Editing an antibody Fv against a DUF7336 domain-containing protein

The target was the DUF7336 domain-containing protein from Kiloniella laminariae.

Target sequence: MRKVYILEHVQEFDEYREIVKTLGVFENEEKARKAIAKLKSMPEFTGSEDGFSISCTIVDNTGWLEGYGEG

Starting Fv, numbered sequentially along each chain: VH: QVQLVETGGGLVQPGGSLRLSCEASEIEIRYLRMTWVRQAPGKGLEWVSLIYGSRRKYLSDSLKGRFTVSRDNSKNTMNLEMNSLRAGDTAVYYCARLFLHGRSFFDVWGQGTTVTVSS VL: AIQLTQSPSSLSASVGDRVTITCQATHDLRKYLNWYQQKPGKAPKLLIYDASRLDTGVPSRFSGSGFGTTFTFTISSLQPEDIATYFCHQGLSLIAIFGPGTKVEIK

Modelled complex:
């Protein structure tokens, strides 16, 4: 079972609304962190470093969260 | 490997306050979905709070007004401010990482810090 | 709100025995049910996710099955190091809901 790491940037407008940019998919956490180091200085992301998010998922697998919480 | 370490537990009188901290290693906590979970002696696990992003903070309904969750990026810590403590708050407090896109599980846990509320 | 129950609440078995634990949910979880092991004095550790998938490094004697509202966790041959409490956890949402736990001991 292979895990991959998804890098996103989330721009939050209020407690429930957001815009998500999918920035890349990485084979390990370290590569995702290195990508953040390059991206966080760009004008698009200056002042919004807290919007970067690293999560993992499983290759060749489907899934989704239900609407029980904010996400 | 990512590691989480909780500190700040101790013995406190009813009505007192404590501040717990969870420090992460090898990753910046600001990029993670972080959770507090507690376990009373001999009991199961109870969710306490979730923090992530620039302003996403969630607390268990029964603990709102007494507990506050926060993050200090300069120290790489997640914090739990506990006020008006009661005997029922006696527990081991764990921090954990929620780390899965499209589903939910906790892949990294700290070893816990013990809070004892007694007169 | 989703509620989880587990049975039995505790059990005692011999080394080599097959151990089975059941988790019941009030809502359809599809496959999104996880299992954690908590050894005495230690933090929980993820064993199984998505009902039946073993996390990396988990011994093959552990297994899980189920879909919907009923899920089963099995240890095919109990070992001394498996003394622990086992918890189910719903994986549908960001708010964590855990089962009450099943304590497993060696007689």
């Amino acid at each position: 079972m292979r895990k991959v790491y998804i890098l996103e940037h989330v721009q939050e407008f209020d407690e429930y609304r957001e815009i998500v940019k999918t920035l890349g998919v990485f084979e390990n956490e370290e590569k995702a962190r290195k990508a953040i180091a390059k991206l966080k200085s760009m004008p698009e992301f200056t002042g919004s470093e807290d919007g970067f998010s690293i999560s993992c998922t499983i290759v060749d697998n489907t899934g989704w969260l239900e609407g029980y919480g904010e996400g | 490997q990512v590691q989480l370490v909780e500190t700040g537990g101790g013995l406190v009188q009813p009505g007192g306050s404590l501040r717990l901290s969870c420090e992460a290693s090898e990753i910046e906590i600001r990029y993670l979905r972080m959770t507090w979970v507690r376990q009373a002696p001999g009991k199961g696990l109870e969710w306490v709070s979730l923090i992530y992003g620039s302003r996403r903070k969630y607390l268990s309904d029964s603990l709102k007004g007494r507990f506050t969750v926060s993050r200090d990026n300069s120290k790489n810590t997640m914090n739990l401010e506990m006020n008006s403590l009661r005997a029922g708050d006696t527990a081991v407090y764990y921090c954990a990482r929620l780390f899965l896109h499209g589903r939910s599980f906790f892949d990294v846990w700290g070893q816990g810090t013990t809070v004892t509320v007694s007169s | 709100a989703i509620q989880l129950t587990q049975s039995p609440s505790s059990l005692s078995a011999s080394v080599g025995d097959r151990v089975t634990i059941t988790c019941q949910a009030t809502h359809d979880l599809r496959k999104y049910l996880n299992w954690y092991q908590q050894k005495p004095g230690k933090a929980p550790k993820l064993l199984i996710y998505d009902a039946s998938r073993l996390d990396t490094g988990v011994p093959s004697r552990f297994s899980g099955s189920g879909f919907g509202t009923t899920f089963t966790f099995t240890i095919s041959s109990l070992q001394p190091e498996d003394i622990a409490t086992y918890f189910c956890h719903q994986g549908l949402s960001l708010i964590a809901i855990f089962g009450p736990g099943t304590k497993v001991e060696i007689k």

All structures and binding outcomes here were computed predictions, and none was measured in an experiment.

1. VH F99Q + VL Y32H yielded a binder predicted to grip the target more firmly than the starting design. In CDR-H3, Phe99 had rested against target Tyr5, Glu29, Ile54, Ser55 and Cys56, whereas Gln99 kept to Cys56 and hydrogen-bonded to its backbone. In CDR-L1, Tyr32 had lain against target Gly63, and His32 only grazed that loop. A polar amide may have suited the target's backbone better than a ring, but the two edits were not tested separately. This variant became the template, the running best on which further edits were made.

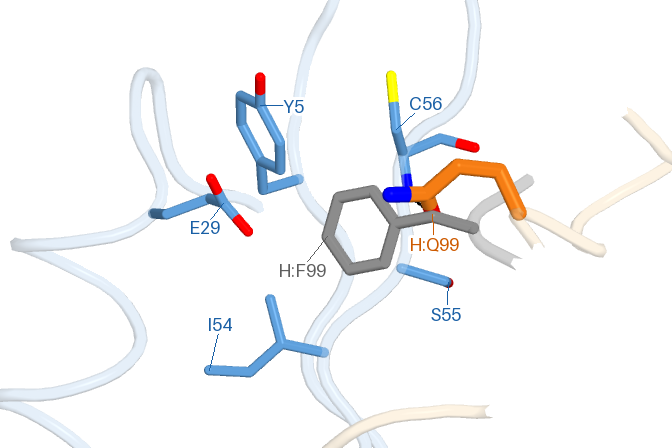
VH F99Q, with the old side chain in gray, the new one in orange, and target Tyr5, Glu29, Ile54, Ser55 and Cys56 in blue. These views use one predicted model apiece and draw its polar contacts as dashes; a bond that most other predictions lack is treated as absent in the text.

2. Modeling suggested that, with VH F105W, the binder gained affinity. Phe105 in CDR-H3 had made no lasting contact, while Trp105 settled against target Cys56, probably because the larger indole could span the gap. The edit joined the template.

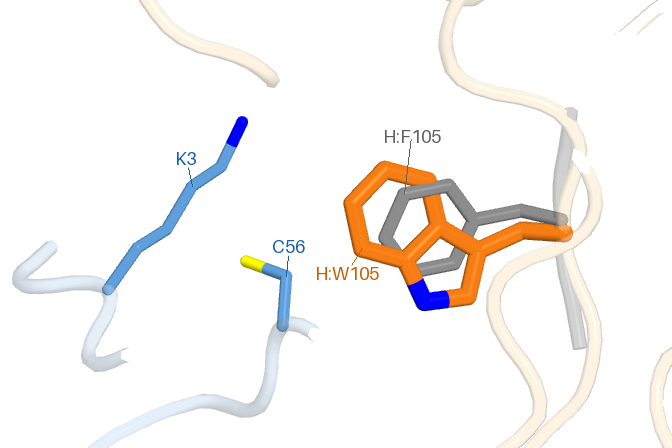
VH F105W with target Lys3 and Cys56.

3. VH E28D was predicted to reduce affinity compared with the template. Glu28 in CDR-H1 had formed a salt bridge with target Arg33, but Asp28 held no steady contact. Aspartate carries the same charge on a side chain one methylene shorter, so the likely problem was reach. The edit was dropped.

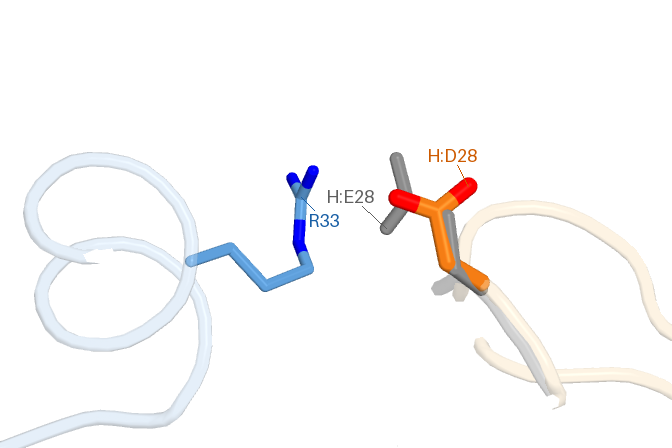
VH E28D with target Arg33.

4. The predicted effect of VH R33D + VL D55N was much weaker binding. VH Arg33 in CDR-H1 had hydrogen-bonded to target Ser53, and VL Asp55 in CDR-L2 had paired with target Lys3. The variant could not be placed reliably on the target, so its contacts were unknown. Adding an acid near an acidic surface and neutralizing a salt-bridge partner could each have hurt. Neither edit was kept.

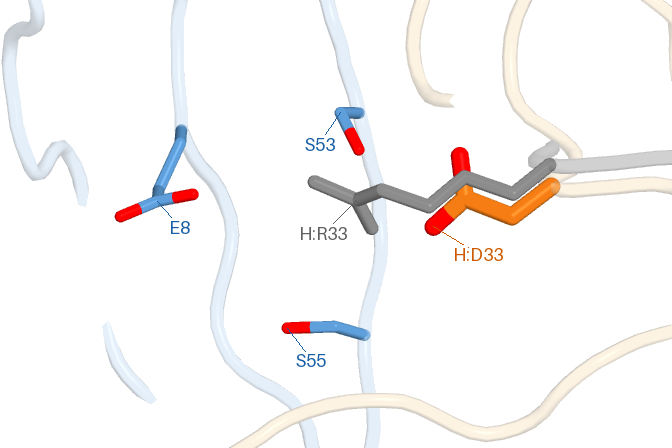
VH R33D with target Glu8, Ser53 and Ser55.

5. The VH L100Y variant had higher computed affinity than the template. Leu100 in CDR-H3 had touched target Leu65. Tyr100 instead lay against target Ser55 and hydrogen-bonded to Glu8 and Ser53, suggesting that a hydroxyl-bearing ring suited this polar strand surface. VH Arg33 lost its own bond to Ser53, while VL Leu94 took up the contact with Leu65. The edit was carried forward.

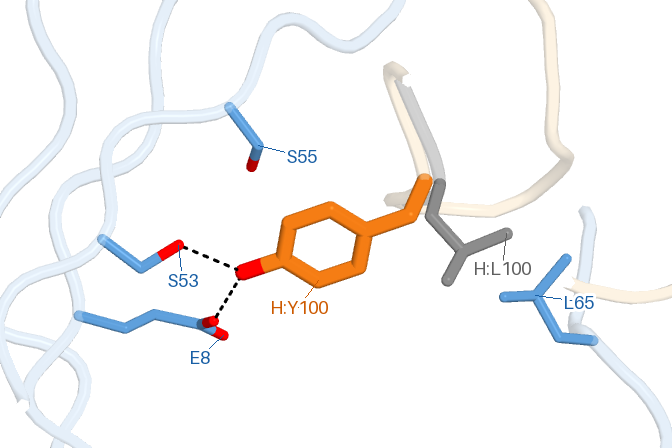
VH L100Y with target Glu8, Ser53, Ser55 and Leu65.

6. For VH H101D + VL R30K, predicted affinity fell. His101 in CDR-H3 had leaned on target Ile6, whereas Asp101 engaged only Thr57, and VH Tyr100 lost its hydrogen bonds. In CDR-L1, Arg30 had lain against target Trp64, bonded to its backbone and formed a salt bridge with Glu66. Lys30 merely brushed Glu66, so keeping the charge had not kept the contacts. Either edit could have caused the decline, and the template stood.

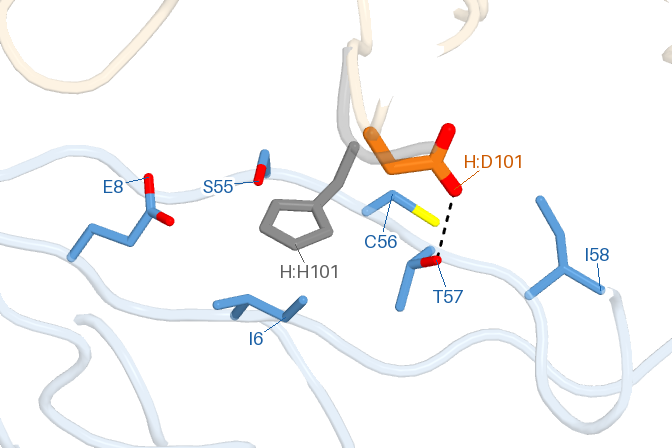
VH H101D with nearby target residues, including Ile6, Glu8 and Thr57.

7. VH G102V gave a binder expected to hold the target less firmly than the template did. Gly102 in CDR-H3 had made a backbone-to-backbone hydrogen bond with target Trp64. Val102 lost it and pressed against target Thr62 and Gly63 instead. The branched side chain probably kept the two backbones from meeting properly, and glycine was retained.

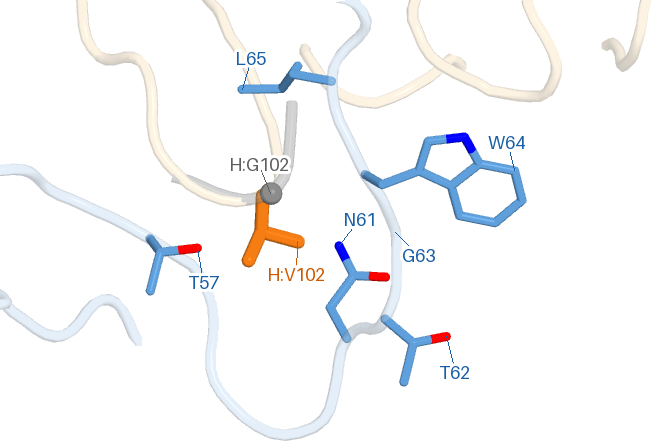
VH G102V with target Thr57 and the loop from Asn61 to Leu65.

8. Modeling indicated that VH I27E + VH Y52K cost the binder a great deal of affinity. Ile27 in CDR-H1 had rested on target Arg33. Glu27 formed a salt bridge with that arginine but sat close to target Glu29, while VH Glu28 lost its own bridge and ended up near target Glu49. In CDR-H2, Tyr52 had skimmed target Glu12, and Lys52 found no stable partner. Repulsion between acids was a plausible cause, though losing the tyrosine may also have mattered. Both edits were discarded.

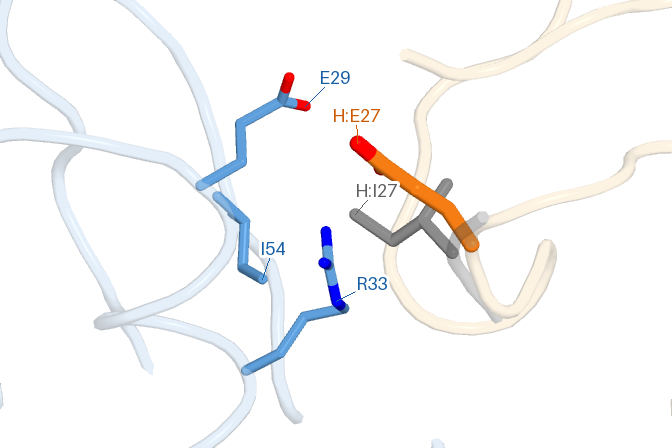
VH I27E with target Glu29, Arg33 and Ile54.

9. VH L32Q was predicted to lower affinity relative to the template. Leu32 in CDR-H1 had only grazed target Ile54, and Gln32 lightly touched Ile54 and Glu29, so direct contacts explained little. Nearby, VH Ile27 and Glu28 lost hold of target Arg33, hinting that the leucine helped shape the loop. The template was unchanged.

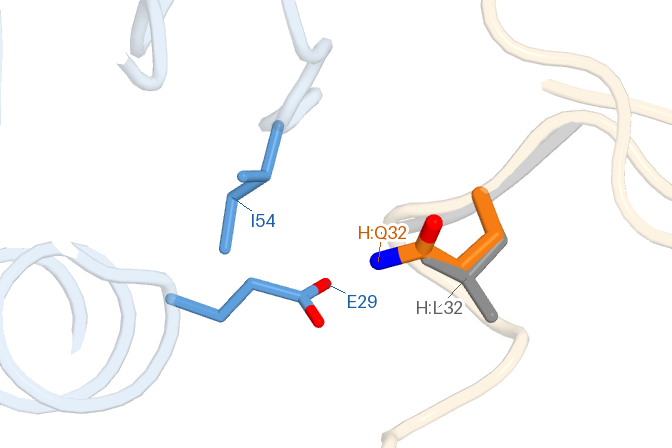
VH L32Q with target Glu29 and Ile54.

10. The expected effect of VH Y31F + VH R97G was far weaker binding. Tyr31 in CDR-H1 had nestled among target Ile36, Glu49, Phe52 and Ile54, hydrogen-bonding to Glu49 and, backbone to backbone, to Ile54. Arg97 in CDR-H3 had formed a salt bridge with target Glu29. No trustworthy arrangement of the new complex emerged, and the loss of the hydroxyl could not be separated from the loss of the arginine. Neither edit was adopted.

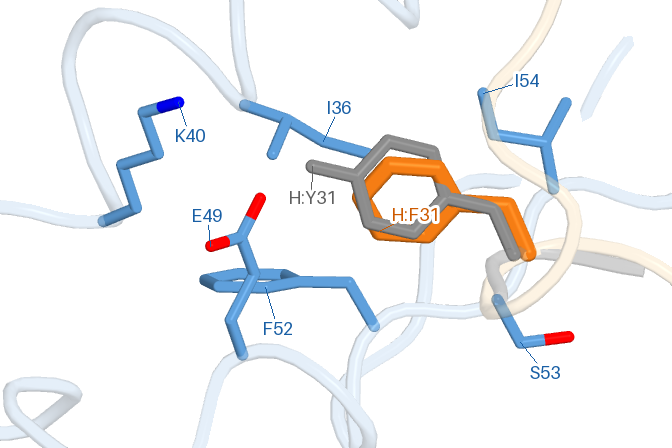
VH Y31F, laid onto the template's pose, with target residues including Ile36, Glu49, Phe52 and Ile54.

11. The VH Y31W + VL R30Y variant had much lower computed affinity than the template. VH Trp31 kept the backbone bond to target Ile54 and most of the tyrosine's packing, and also touched target Arg33, but it lacked the hydrogen bond to Glu49. VL Tyr30 still lay against target Trp64, without the arginine's bond to that backbone or its salt bridge to Glu66. Packing apparently could not replace the polar contacts at one or both sites, and the pair was set aside.

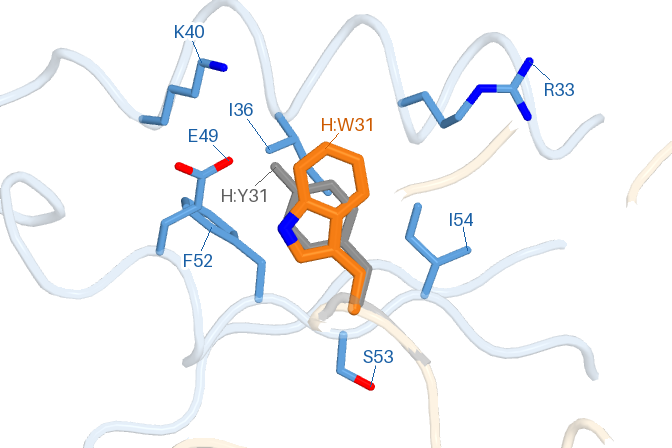
VH Y31W with target residues including Arg33, Ile36, Glu49, Phe52 and Ile54.

12. With VL K31G, modeled affinity dropped below the template's. Lys31 in CDR-L1 had hydrogen-bonded to target Asn61 and the backbone of Thr62, while Gly31 made no persistent contact. VH Tyr100 also lost its bonds to target Glu8 and Ser53, so the lysine may have helped seat the wider interface. It stayed in the template.

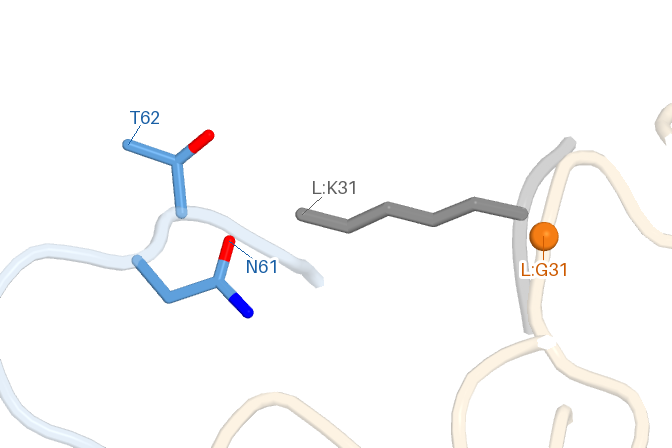
VL K31G with target Asn61 and Thr62.

13. VH Q99T + VL K31S produced a binder predicted to grip far less firmly than the template. VH Thr99 still touched target Cys56 but lacked the glutamine's bond to that backbone and its contact with Ser55. VL Ser31, like glycine before it, lost the bonds to target Asn61 and Thr62. Both side chains were probably too short, although their shares of the loss were unclear. Neither was carried forward.

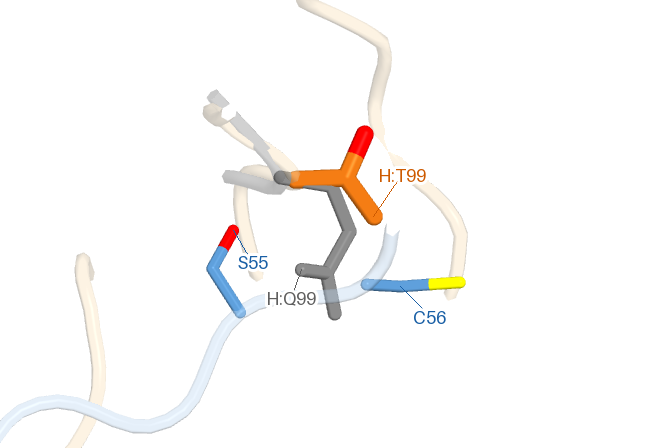
VH Q99T with target Ser55 and Cys56.

14. Modeling suggested that VH G53L caused a large loss of affinity. Gly53 in CDR-H2 had scarcely met target Glu12 and Asp50. Leu53 gained packing against target Val10 and Gly51, but VH Arg55 lost its backbone-mediated bonds with Glu12, and VH Glu28 lost its bridge to target Arg33. The added bulk seemed to displace neighboring contacts, and the edit was dropped.

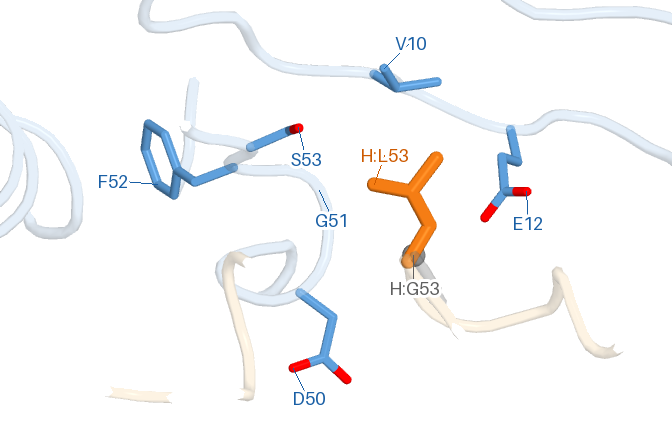
VH G53L with target residues including Val10, Glu12, Asp50 and Gly51.

15. VH S54A + VL Y49V was predicted to enhance affinity over the template. In CDR-H2, Ala54 gave up the serine's side-chain hydrogen bond to target Glu12 but kept the backbone one. In the VL framework, Tyr49 had rested on target Ile58, and Val49 touched both Ile58 and Met1. VL Arg53 also reached Met1, and VL Lys31 gained a bond to target Thr62. The smaller valine may have made room for the target's N-terminus, but neither edit was tested alone. Both were kept.

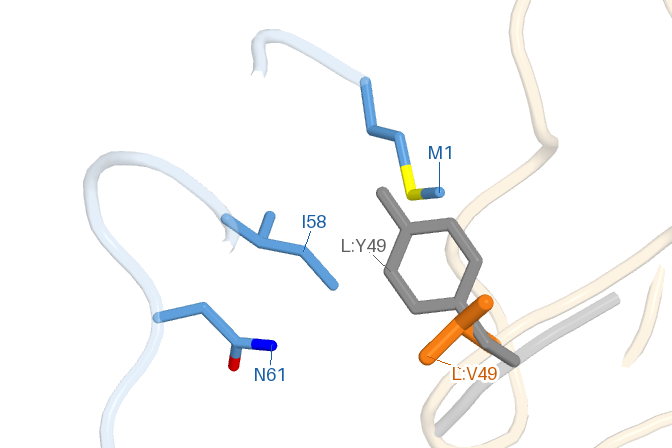
VL Y49V with target Met1, Ile58 and Asn61.

The best design came from trial 15 and carried VH S54A + F99Q + L100Y + F105W and VL Y32H + Y49V. It was predicted to bind far better than the starting Fv, with a confidently modeled interface.

Final Fv: VH: QVQLVETGGGLVQPGGSLRLSCEASEIEIRYLRMTWVRQAPGKGLEWVSLIYGARRKYLSDSLKGRFTVSRDNSKNTMNLEMNSLRAGDTAVYYCARLQYHGRSWFDVWGQGTTVTVSS VL: AIQLTQSPSSLSASVGDRVTITCQATHDLRKHLNWYQQKPGKAPKLLIVDASRLDTGVPSRFSGSGFGTTFTFTISSLQPEDIATYFCHQGLSLIAIFGPGTKVEIK

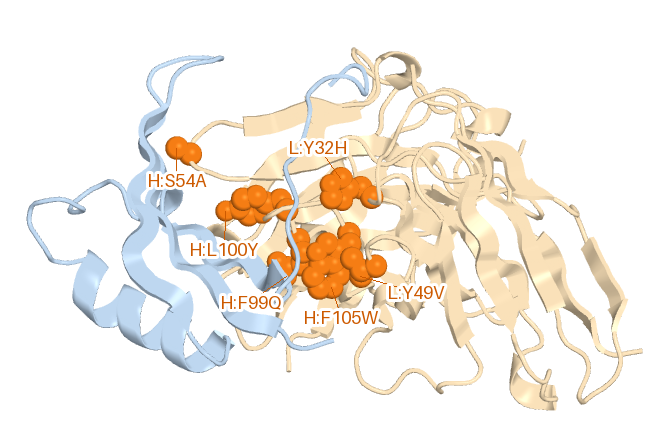
The whole final complex, with the target in pale blue, the binder in pale orange and the side chains that differ from the start as orange spheres.

The predictions favored a CDR-H3 that met the target's strands with long or aromatic side chains. The clearest gains were VH Tyr100, bonding to target Glu8 and Ser53, and VH Trp105, reaching Cys56. VH Gln99, bonded to the Cys56 backbone, was supported only by paired edits, as were VH Ala54, VL His32 and VL Val49.

Around this center, the favored designs matched the target's charges. VH Glu28 paired with target Arg33, VH Arg97 with Glu29, VL Arg30 with Glu66 and VL Asp55 with Lys3. VH Arg30, Arg56 and Arg71 met further target acids, though they were never edited. These designs also kept VH Tyr31, which combined packing with a hydrogen bond, the hydrophobic VH Leu32 beside it, and VL Lys31, a long donor to target Asn61 and Thr62.

The predictions disfavored bulk in place of VH Gly53 or Gly102, where backbone contacts seemed to need the room, and shorter side chains at VH 28 or VL 31. Less certainly, since the evidence came from paired edits, they also disfavored new acids facing this largely acidic surface and aromatic swaps that gave up a hydrogen bond or salt bridge.